User: The target is a WGR domain-containing protein from Pandoraea: MKYTKYQDLHYHVSAVQRDNARWDAFYEILQPCDTGLKKVRTYQVQTAYGFESRHTALDDAERNARADIEEGIVRFH

The starting antibody Fv, with each chain numbered sequentially, is: VH: QVQLVQSGAEVKKPGASVKVSCKAFGYTLLDYDIHWVRQAPGQGLEWVGWILTVFDITRYAQKFQGRVTMTRDTSISTAYMELSRLRSDDTAVYYCARGGDDLDTIYYDYWGQGTMVTVSS VL: DIQMTQSPSSVSASVGDRVTIACQASQSVSSLLNWYQQRPGKAPQLLIYKASTLHSGVPSRFSGSGSGTDFTLTINSLQPEDFATYYCQQLDKLPYTFGGGTKLEIK

Computed backbone of the complex, before any changes:
Amino acid sequence: MKYTKYQDLHYHVSAVQRDNARWDAFYEILQPCDTGLKKVRTYQVQTAYGFESRHTALDDAERNARADIEEGIVRFH
Amino acid sequence: QVQLVQSGAEVKKPGASVKVSCKAFGYTLLDYDIHWVRQAPGQGLEWVGWILTVFDITRYAQKFQGRVTMTRDTSISTAYMELSRLRSDDTAVYYCARGGDDLDTIYYDYWGQGTMVTVSS
Amino acid sequence: DIQMTQSPSSVSASVGDRVTIACQASQSVSSLLNWYQQRPGKAPQLLIYKASTLHSGVPSRFSGSGSGTDFTLTINSLQPEDFATYYCQQLDKLPYTFGGGTKLEIK
């Protein structure tokens, strides 16, 4: 598994295929701690119809994770 | 060294359930997905389902939906597949397989040794 | 479900031969197609993923090609250890179906 560092946090993105061949997107945000990385937020990207491909699901999860990190004071507190 | 070690062979009667374990060595279980694949004697491979271990989310082939449950226990680095209401055509070797670390692609770089499940009256 | 049809179902060949195995999907799977090798009594092993990418440690005599519905696995100089059964698998749409397999036997 590969965590991506962004600013002072890290994120990980995942995609899970639905029964109808569309994809759900997920991300988690992690914070450095004494023992490595600690999960601080886990989300499913909100979408009514799912994503067309695994690639687009992962891209959208990444965009949301980066946005959350950039605006994290509002979202984490 | 990465290794997946499965539980031993099982003999079951029709209508029973079986729970196969898959213990992960040499890596952190939550870092990779686990797929389950079965192979009836003398037959080809059949995908049963997968568990996205980090989020505890599962997807199953339609023919197993309602009869299969995939779980994991991170405290002992073990994934499980439970198949209920067994019938004779569930007789197969059941494999667990680790998904690769490529976020764009699914592939199975390591496999368990297989668990023979025999369903007979 | 996407049906994966392998041909031939079996092939006899000699050490040093070139062998081509075909895999056809009932609908497009783009390039999301893997190849596995299974020796008797053993678990399958990954050879190729994304149609043409060789897995780490796989000899260069193995190659894969194709996209959409038609895919091939080629072994360019058969070695004694290559006599096994080969499976394709699509990973584009659930359930992730396998082909029926191709048994490669020594002549």
């Amino acid at each position: 598994m590969k965590y991506t560092k962004y600013q002072d946090l890290h994120y990980h993105v995942s995609a899970v295929q639905r029964d109808n061949a569309r994809w759900d997107a997920f991300y988690e945000i992690l914070q450095p701690c004494d023992t490595g990385l600690k999960k601080v937020r886990t989300y499913q990207v909100q979408t009514a119809y799912g994503f067309e491909s695994r690639h687009t699901a992962l891209d959208d999860a990444e965009r949301n994770a980066r946005a959350d990190i950039e605006e994290g004071i509002v979202r984490f507190h | 060294q990465v290794q997946l070690v499965q539980s031993g062979a099982e003999v079951k009667k029709p209508g029973a359930s079986v729970k196969v374990s898959c213990k992960a060595f040499g890596y952190t279980l939550l870092d990779y997905d686990i797929h389950w694949v079965r192979q009836a004697p003398g037959q080809g491979l059949e995908w049963v389902g997968w568990i996205l271990t980090v989020f505890d989310i599962t997807r199953y082939a339609q023919k197993f939906q309602g009869r299969v449950t995939m779980t994991r226990d991170t405290s002992i680095s073990t994934a499980y597949m439970e198949l209920s209401r067994l019938r004779s055509d569930d007789t197969a070797v059941y494999y667990c397989a680790r998904g690769g670390d490529d976020l764009d692609t699914i592939y199975y770089d390591y496999w368990g040794q297989g668990t023979m499940v025999t369903v007979s009256s | 479900d996407i049906q994966m049809t392998q041909s031939p179902s079996s092939v006899s060949a000699s050490v040093g031969d070139r062998v081509t195995i075909a895999c056809q999907a009932s609908q497009s799977v783009s390039s999301l197609l893997n190849w596995y090798q299974q020796r008797p009594g053993k678990a399958p092993q990954l050879l190729i993923y994304k149609a043409s990418t060789l897995h780490s440690g796989v000899p260069s005599r193995f190659s894969g090609s194709g996209s959409g519905t038609d895919f091939t696995l080629t072994i360019n100089s058969l070695q004694p250890e290559d006599f096994a059964t080969y499976y394709c698998q699509q990973l584009d749409k659930l359930p992730y179906t396998f082909g029926g397999g191709t048994k490669l036997e020594i002549k």

Expert: All structures and binding effects discussed here are predicted, and none has been measured.

User: What does heavy L103R do?

Expert: This mutant scores about level with the starting design, so the replacement is not kept. In CDR-H3, heavy L103 makes a backbone hydrogen bond to target R54. Arginine retains it, rests against target V13 and L58, and forms salt bridges with D59 and E62. Heavy L30 and D31 also gain polar contacts, but heavy L52 loses target S14 and V16, and heavy F55 loses S14. The gains and losses may cancel.

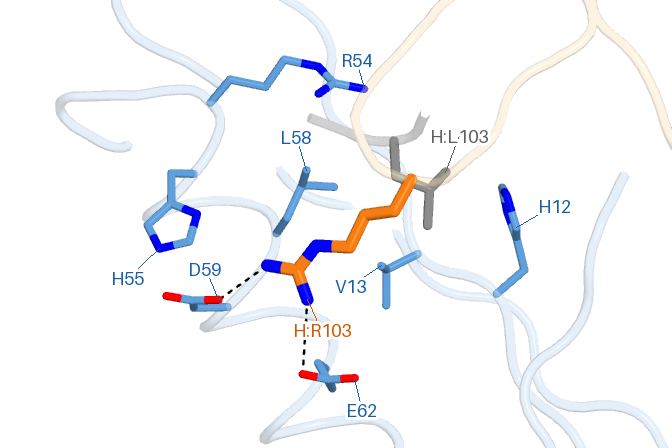
Heavy L103R near target R54, D59 and E62, with the old side chain gray, the new one orange and target residues blue. Each close-up shows one of several predicted models, with close polar atoms joined by dashes; the text goes by what most predictions agree on, which may be fewer bonds.

User: How does light Y96L fare?

Expert: It scores below the starting design. Light Y96, in CDR-L3, lies against target Q17 and hydrogen-bonds to it. Leucine has neither the ring nor the hydroxyl, which probably explains the drop, though the mutant cannot be placed reliably on the target.

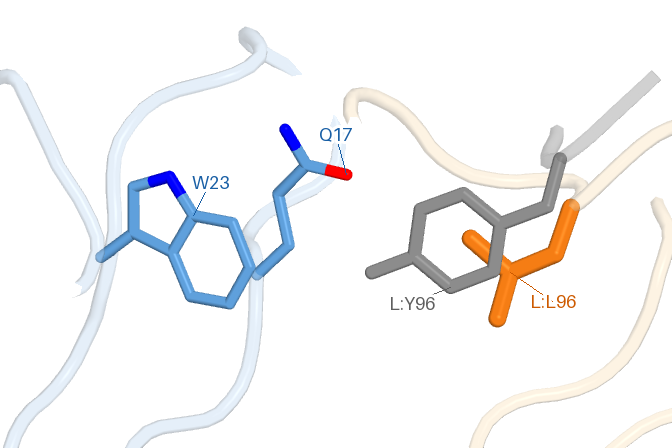
Light Y96L beside target Q17 and W23.

User: And light K93Q, in the same loop?

Expert: This also scores below the starting design, which remains the best design so far. Light K93 touches target A21 and has no salt bridge to lose. Glutamine is shorter and neutral, but its modelled position is uncertain, and the contacts do not explain the result.

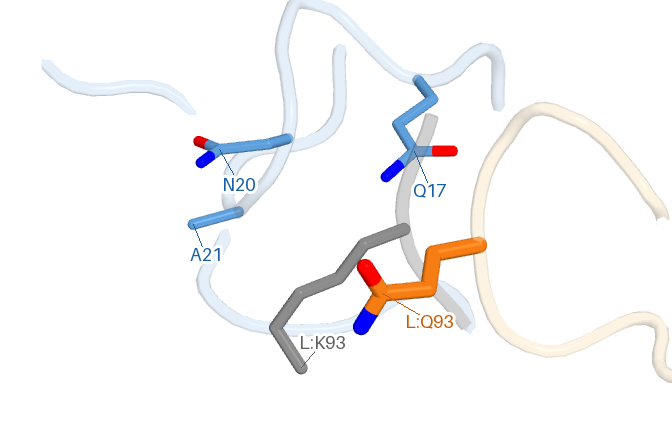
Light K93Q with target Q17, N20 and A21.

User: What happens with heavy Y32D?

Expert: The mutant scores above the starting design and becomes the best design so far. Heavy Y32, in CDR-H1, has no consistent contact with the target, whereas aspartate forms a salt bridge with target K2. Heavy D101 also meets K2, and heavy L103 trades its bond to target R54 for contact with H55. The new charge pair plausibly outweighs two costs: heavy D31 approaches the similarly charged target E28, and heavy F55 leaves target S14.

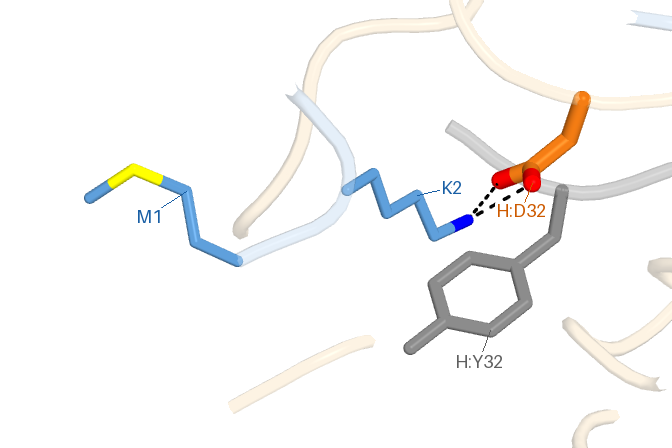
Heavy Y32D next to target M1 and K2.

User: With heavy D32 in place, what does heavy L103R do?

Expert: Now it scores above the best design so far and is carried forward. Leucine touches target H55 and L58. Arginine keeps both contacts, adds hydrogen bonds to their backbones, and pairs its positive charge with D59 and E62 on the target's helix. Heavy I106 gains contact with target R54, while heavy D101 loses K2. This time no CDR-H2 contacts are lost, which may be why the same replacement pays off here.

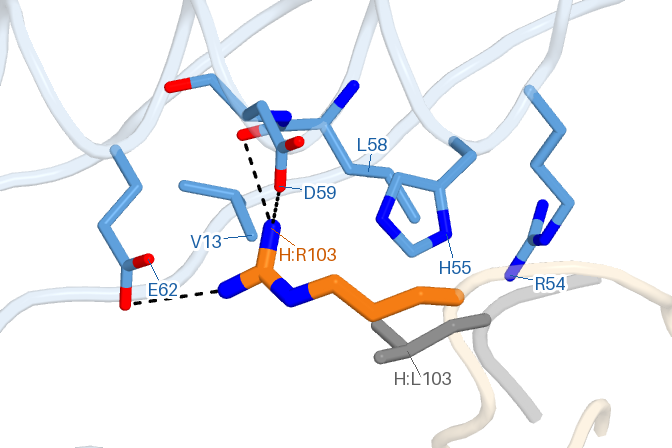
Heavy L103R among target H55, L58, D59 and E62.

User: What about heavy G100Y?

Expert: It scores far below the best design so far. Heavy G100, in CDR-H3, only grazes target K2 and R54. Glycine fits tight spaces and allows unusual backbone angles, so tyrosine may crowd or reshape the loop. There is no dependable model of the complex to confirm either.

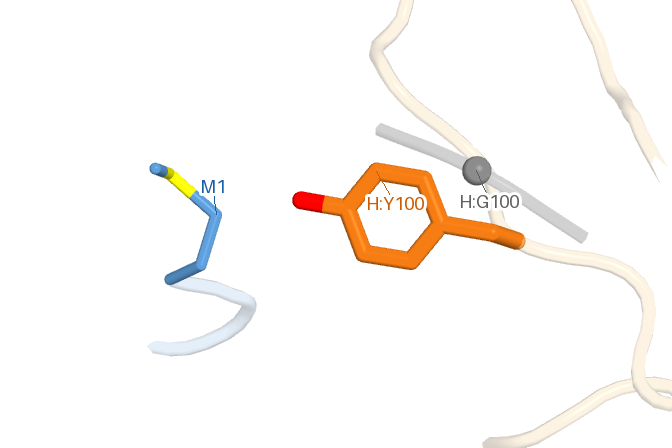
Heavy G100Y near target M1.

User: How does heavy T105N compare?

Expert: This mutant lands far below the best design so far. Heavy T105 hydrogen-bonds through its backbone to target R54, and with asparagine the binding arrangement is unresolved. Threonine's branched side chain may help hold CDR-H3 in the shape that presents this bond.

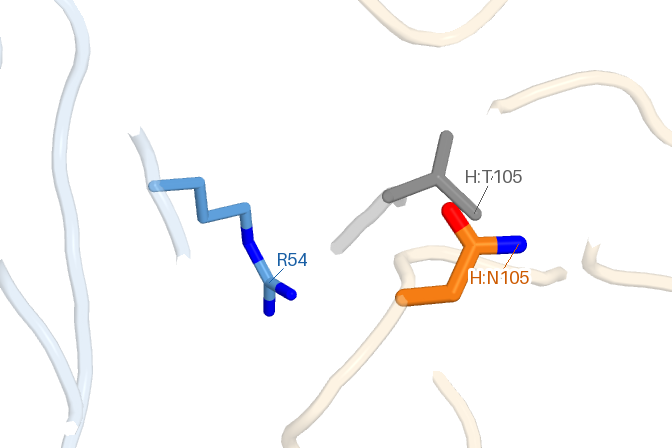
Heavy T105N beside target R54.

User: Does light K93L change anything?

Expert: It scores about the same as the best design so far, and lysine stays. Leucine touches target A21 just as lysine does, suggesting that this small nonpolar contact needs no positive charge.

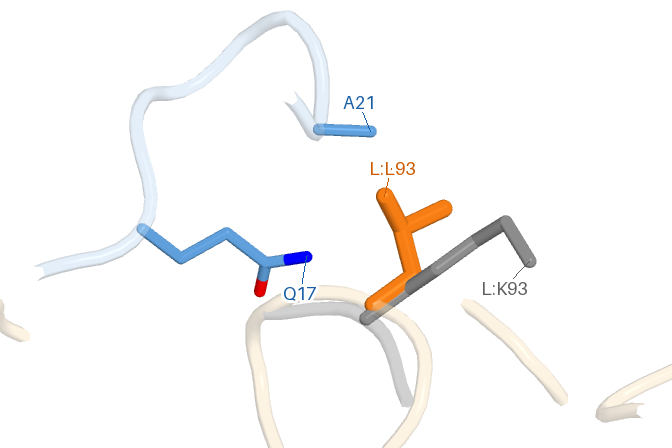
Light K93L with target Q17 and A21.

User: What comes of heavy D33E?

Expert: The score is essentially unchanged, so the replacement is not kept. Heavy D33, in CDR-H1, has only a marginal contact with target K2. The longer glutamate makes a salt bridge with target R54, but the bridge between heavy D32 and target K2 disappears. One charge pair seems to be exchanged for another.

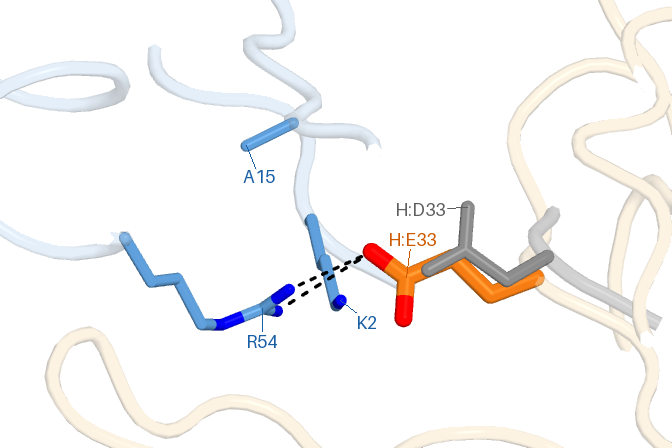
Heavy D33E with target K2, A15 and R54.

User: And light L94Y?

Expert: It scores on a par with the best design so far, which keeps its leucine. Light L94 lies against target Q17 and makes a backbone hydrogen bond to it. Tyrosine still touches Q17, bonds to its backbone and extends to target R18. The ring appears to fit, but brings no clear gain in predicted binding.

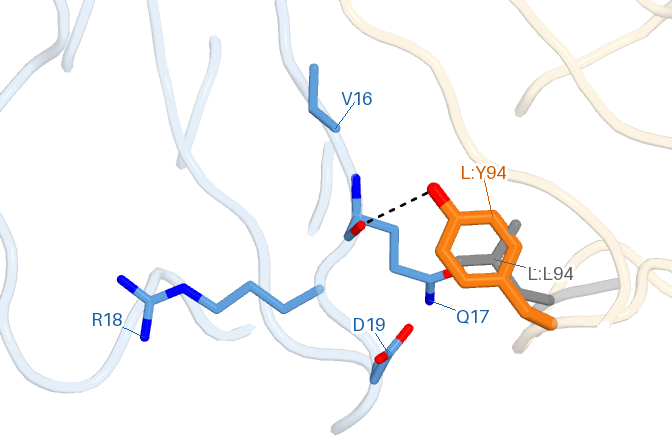
Light L94Y along target V16, Q17, R18 and D19.

User: What does light K93H do?

Expert: This scores level with the best design so far and is not adopted. Histidine preserves lysine's contact with target A21. Heavy G100 and D101 pick up contacts with target K2, while light L94 loses its backbone bond to target Q17, perhaps an even trade.

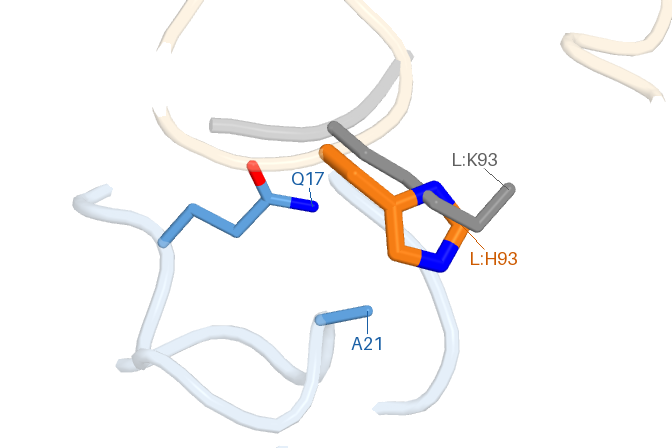
Light K93H near target Q17 and A21.

User: How about heavy V54A + I57V?

Expert: The pair scores above the best design so far, and both replacements are carried forward. In CDR-H2, heavy V54 only brushes target E28 and T42, whereas alanine makes a backbone hydrogen bond to target K39. Heavy I57 touches target F26, and valine touches both V16 and F26. Heavy F55 adds target S14 and E28, although heavy D31 loses a hydrogen bond to target Y3. Smaller side chains may let the loop settle closer to the target's strands, but neither replacement can be credited alone.

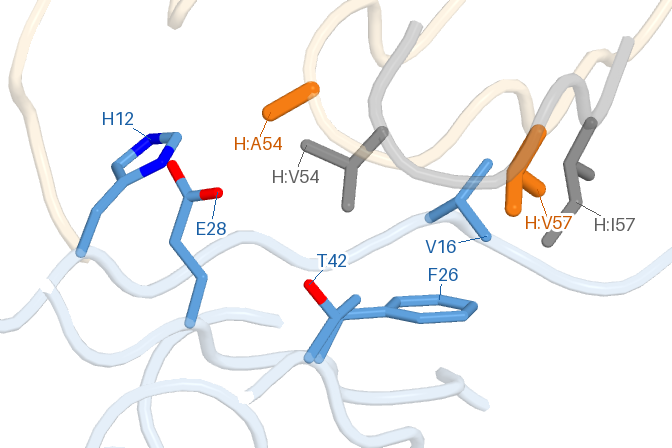
Heavy V54A + I57V with target V16, F26, E28 and T42.

User: What is the effect of heavy R103E?

Expert: The mutant scores below the best design so far. Glutamate keeps the contacts with target H55 and L58 and adds a hydrogen bond to H55. However, it loses arginine's salt bridges to target D59 and E62 and puts a negative charge near D59. That supports the idea that this acidic patch prefers a positive partner.

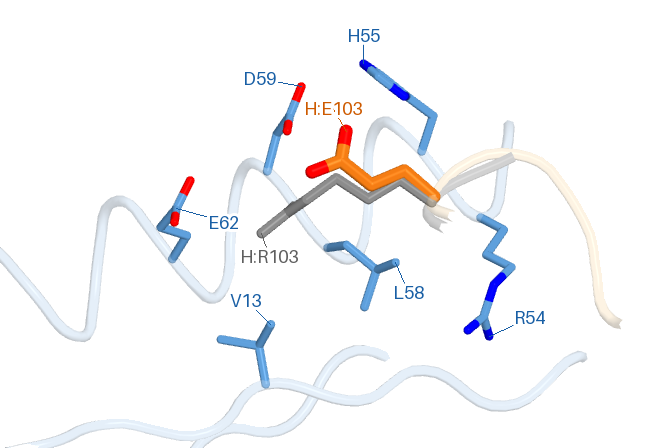
Heavy R103E facing target H55, L58, D59 and E62.

User: Where does heavy F55W rank?

Expert: It scores below the best design so far. Heavy F55, in CDR-H2, nestles among target S14, F26, Y27, E28 and T42. Tryptophan reaches target Y43 but gives up S14 and E28. The backbone bonds from heavy A54 to target K39 and from heavy T105 to target R54 also go, so the larger ring may shift how the antibody sits.

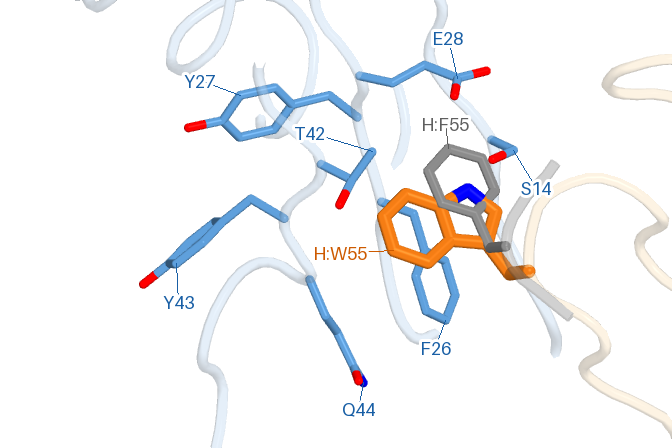
Heavy F55W among target S14, F26, Y27, E28, T42 and Y43.

User: What happens with heavy R59W + R103T?

Expert: Together they score far below the best design so far. Heavy R59 touches target V16, bonds to the backbone of Q17 and forms a salt bridge with D24, while heavy R103 pairs with target D59 and E62. The mutant has no trustworthy placement. Removing both positive charges is a likely cause, though each replacement's share is unknown.

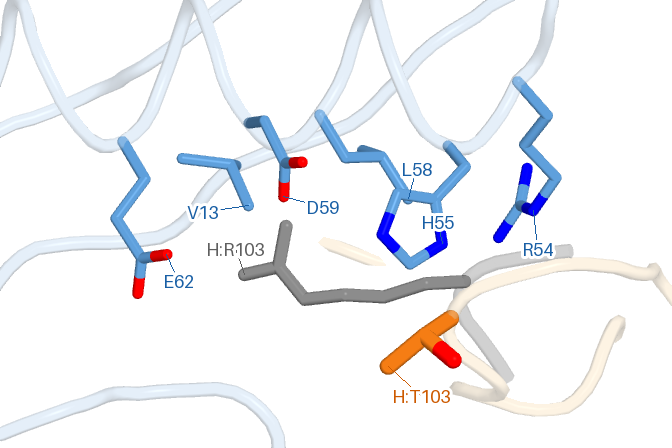
Heavy R103T, with the mutant overlaid on the earlier design's pose, near target H55, L58, D59 and E62.

User: What if heavy D32Y puts the tyrosine back?

Expert: That scores far below the best design so far. Tyrosine cannot make aspartate's salt bridge to target K2, and the prediction no longer settles on a clear complex. This agrees with heavy Y32D in pointing to the value of a small acidic residue here.

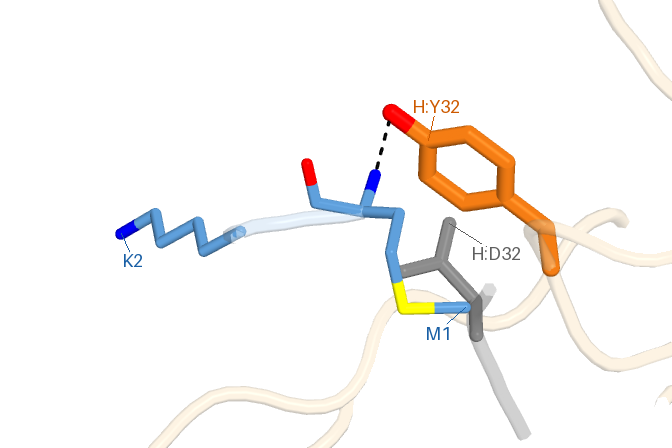
Heavy D32Y beside target M1 and K2.

User: How does heavy T105D do?

Expert: It comes in below the best design so far. Threonine's backbone bond to target R54 gives way to a glancing contact, with no salt bridge despite aspartate's charge. Heavy D102 also loses its bond to R54, and heavy R103 shifts its backbone bond from target H55 to R54. As with asparagine, an altered loop shape may be responsible.

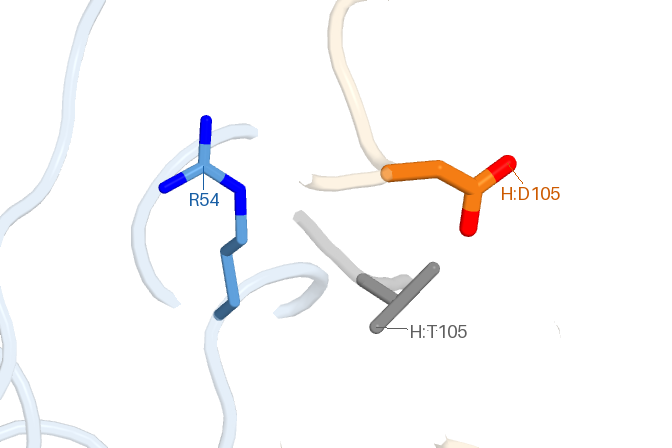
Heavy T105D next to target R54.

User: And heavy G99W?

Expert: This mutant scores far below the best design so far. Heavy G99, in CDR-H3, makes a backbone hydrogen bond to target K2. Tryptophan loses that bond and leans on target R54, which in turn loses contact with heavy I106. The bulky ring probably disrupts the loop's fit.

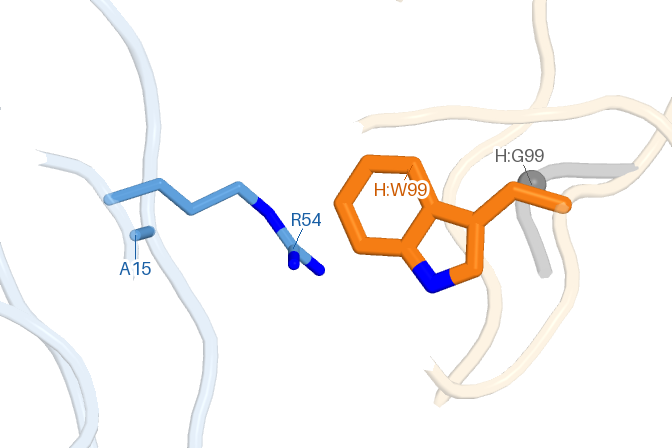
Heavy G99W near target A15 and R54.

User: Which design is best overall, and what does this target want from a binder?

Expert: The best carries heavy Y32D + V54A + I57V + L103R, with the light chain unchanged. It scores far above the starting design, and its interface is predicted with confidence. Its sequence is: VH: QVQLVQSGAEVKKPGASVKVSCKAFGYTLLDDDIHWVRQAPGQGLEWVGWILTAFDVTRYAQKFQGRVTMTRDTSISTAYMELSRLRSDDTAVYYCARGGDDRDTIYYDYWGQGTMVTVSS VL: DIQMTQSPSSVSASVGDRVTIACQASQSVSSLLNWYQQRPGKAPQLLIYKASTLHSGVPSRFSGSGSGTDFTLTINSLQPEDFATYYCQQLDKLPYTFGGGTKLEIK

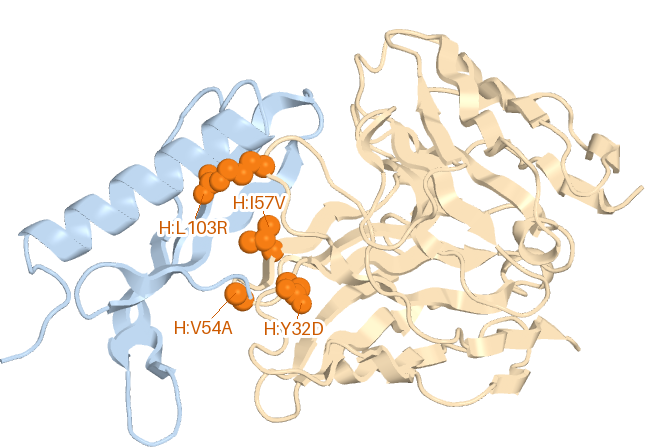
The whole final complex, with the target pale blue, the binder pale orange and side chains that differ from the start as orange spheres.

The predictions favor complementary charges around a closely fitted nonpolar patch. That means acidic residues at heavy 32 and 33 for target K2 and R54, arginine at heavy 103 for target D59 and E62, and probably arginine at heavy 59 for target D24. On the target's strands around V16 and F26, heavy W50, L52 and F55 supply the packing, with the smaller alanine and valine favored as a pair at heavy 54 and 57. Light Y96 holds target Q17, helped by backbone bonds from light D92 and L94. Light 94 also accepts tyrosine, and light 93 accepts leucine or histidine, although glutamine there lowers the starting design's score.

In CDR-H3, the predictions favor keeping glycine at heavy 99 and 100 and threonine at heavy 105. They argue against large rings in place of those glycines, asparagine or aspartate at heavy 105, a negative charge at heavy 103, tyrosine at heavy 32, tryptophan at heavy 55 and leucine at light 96.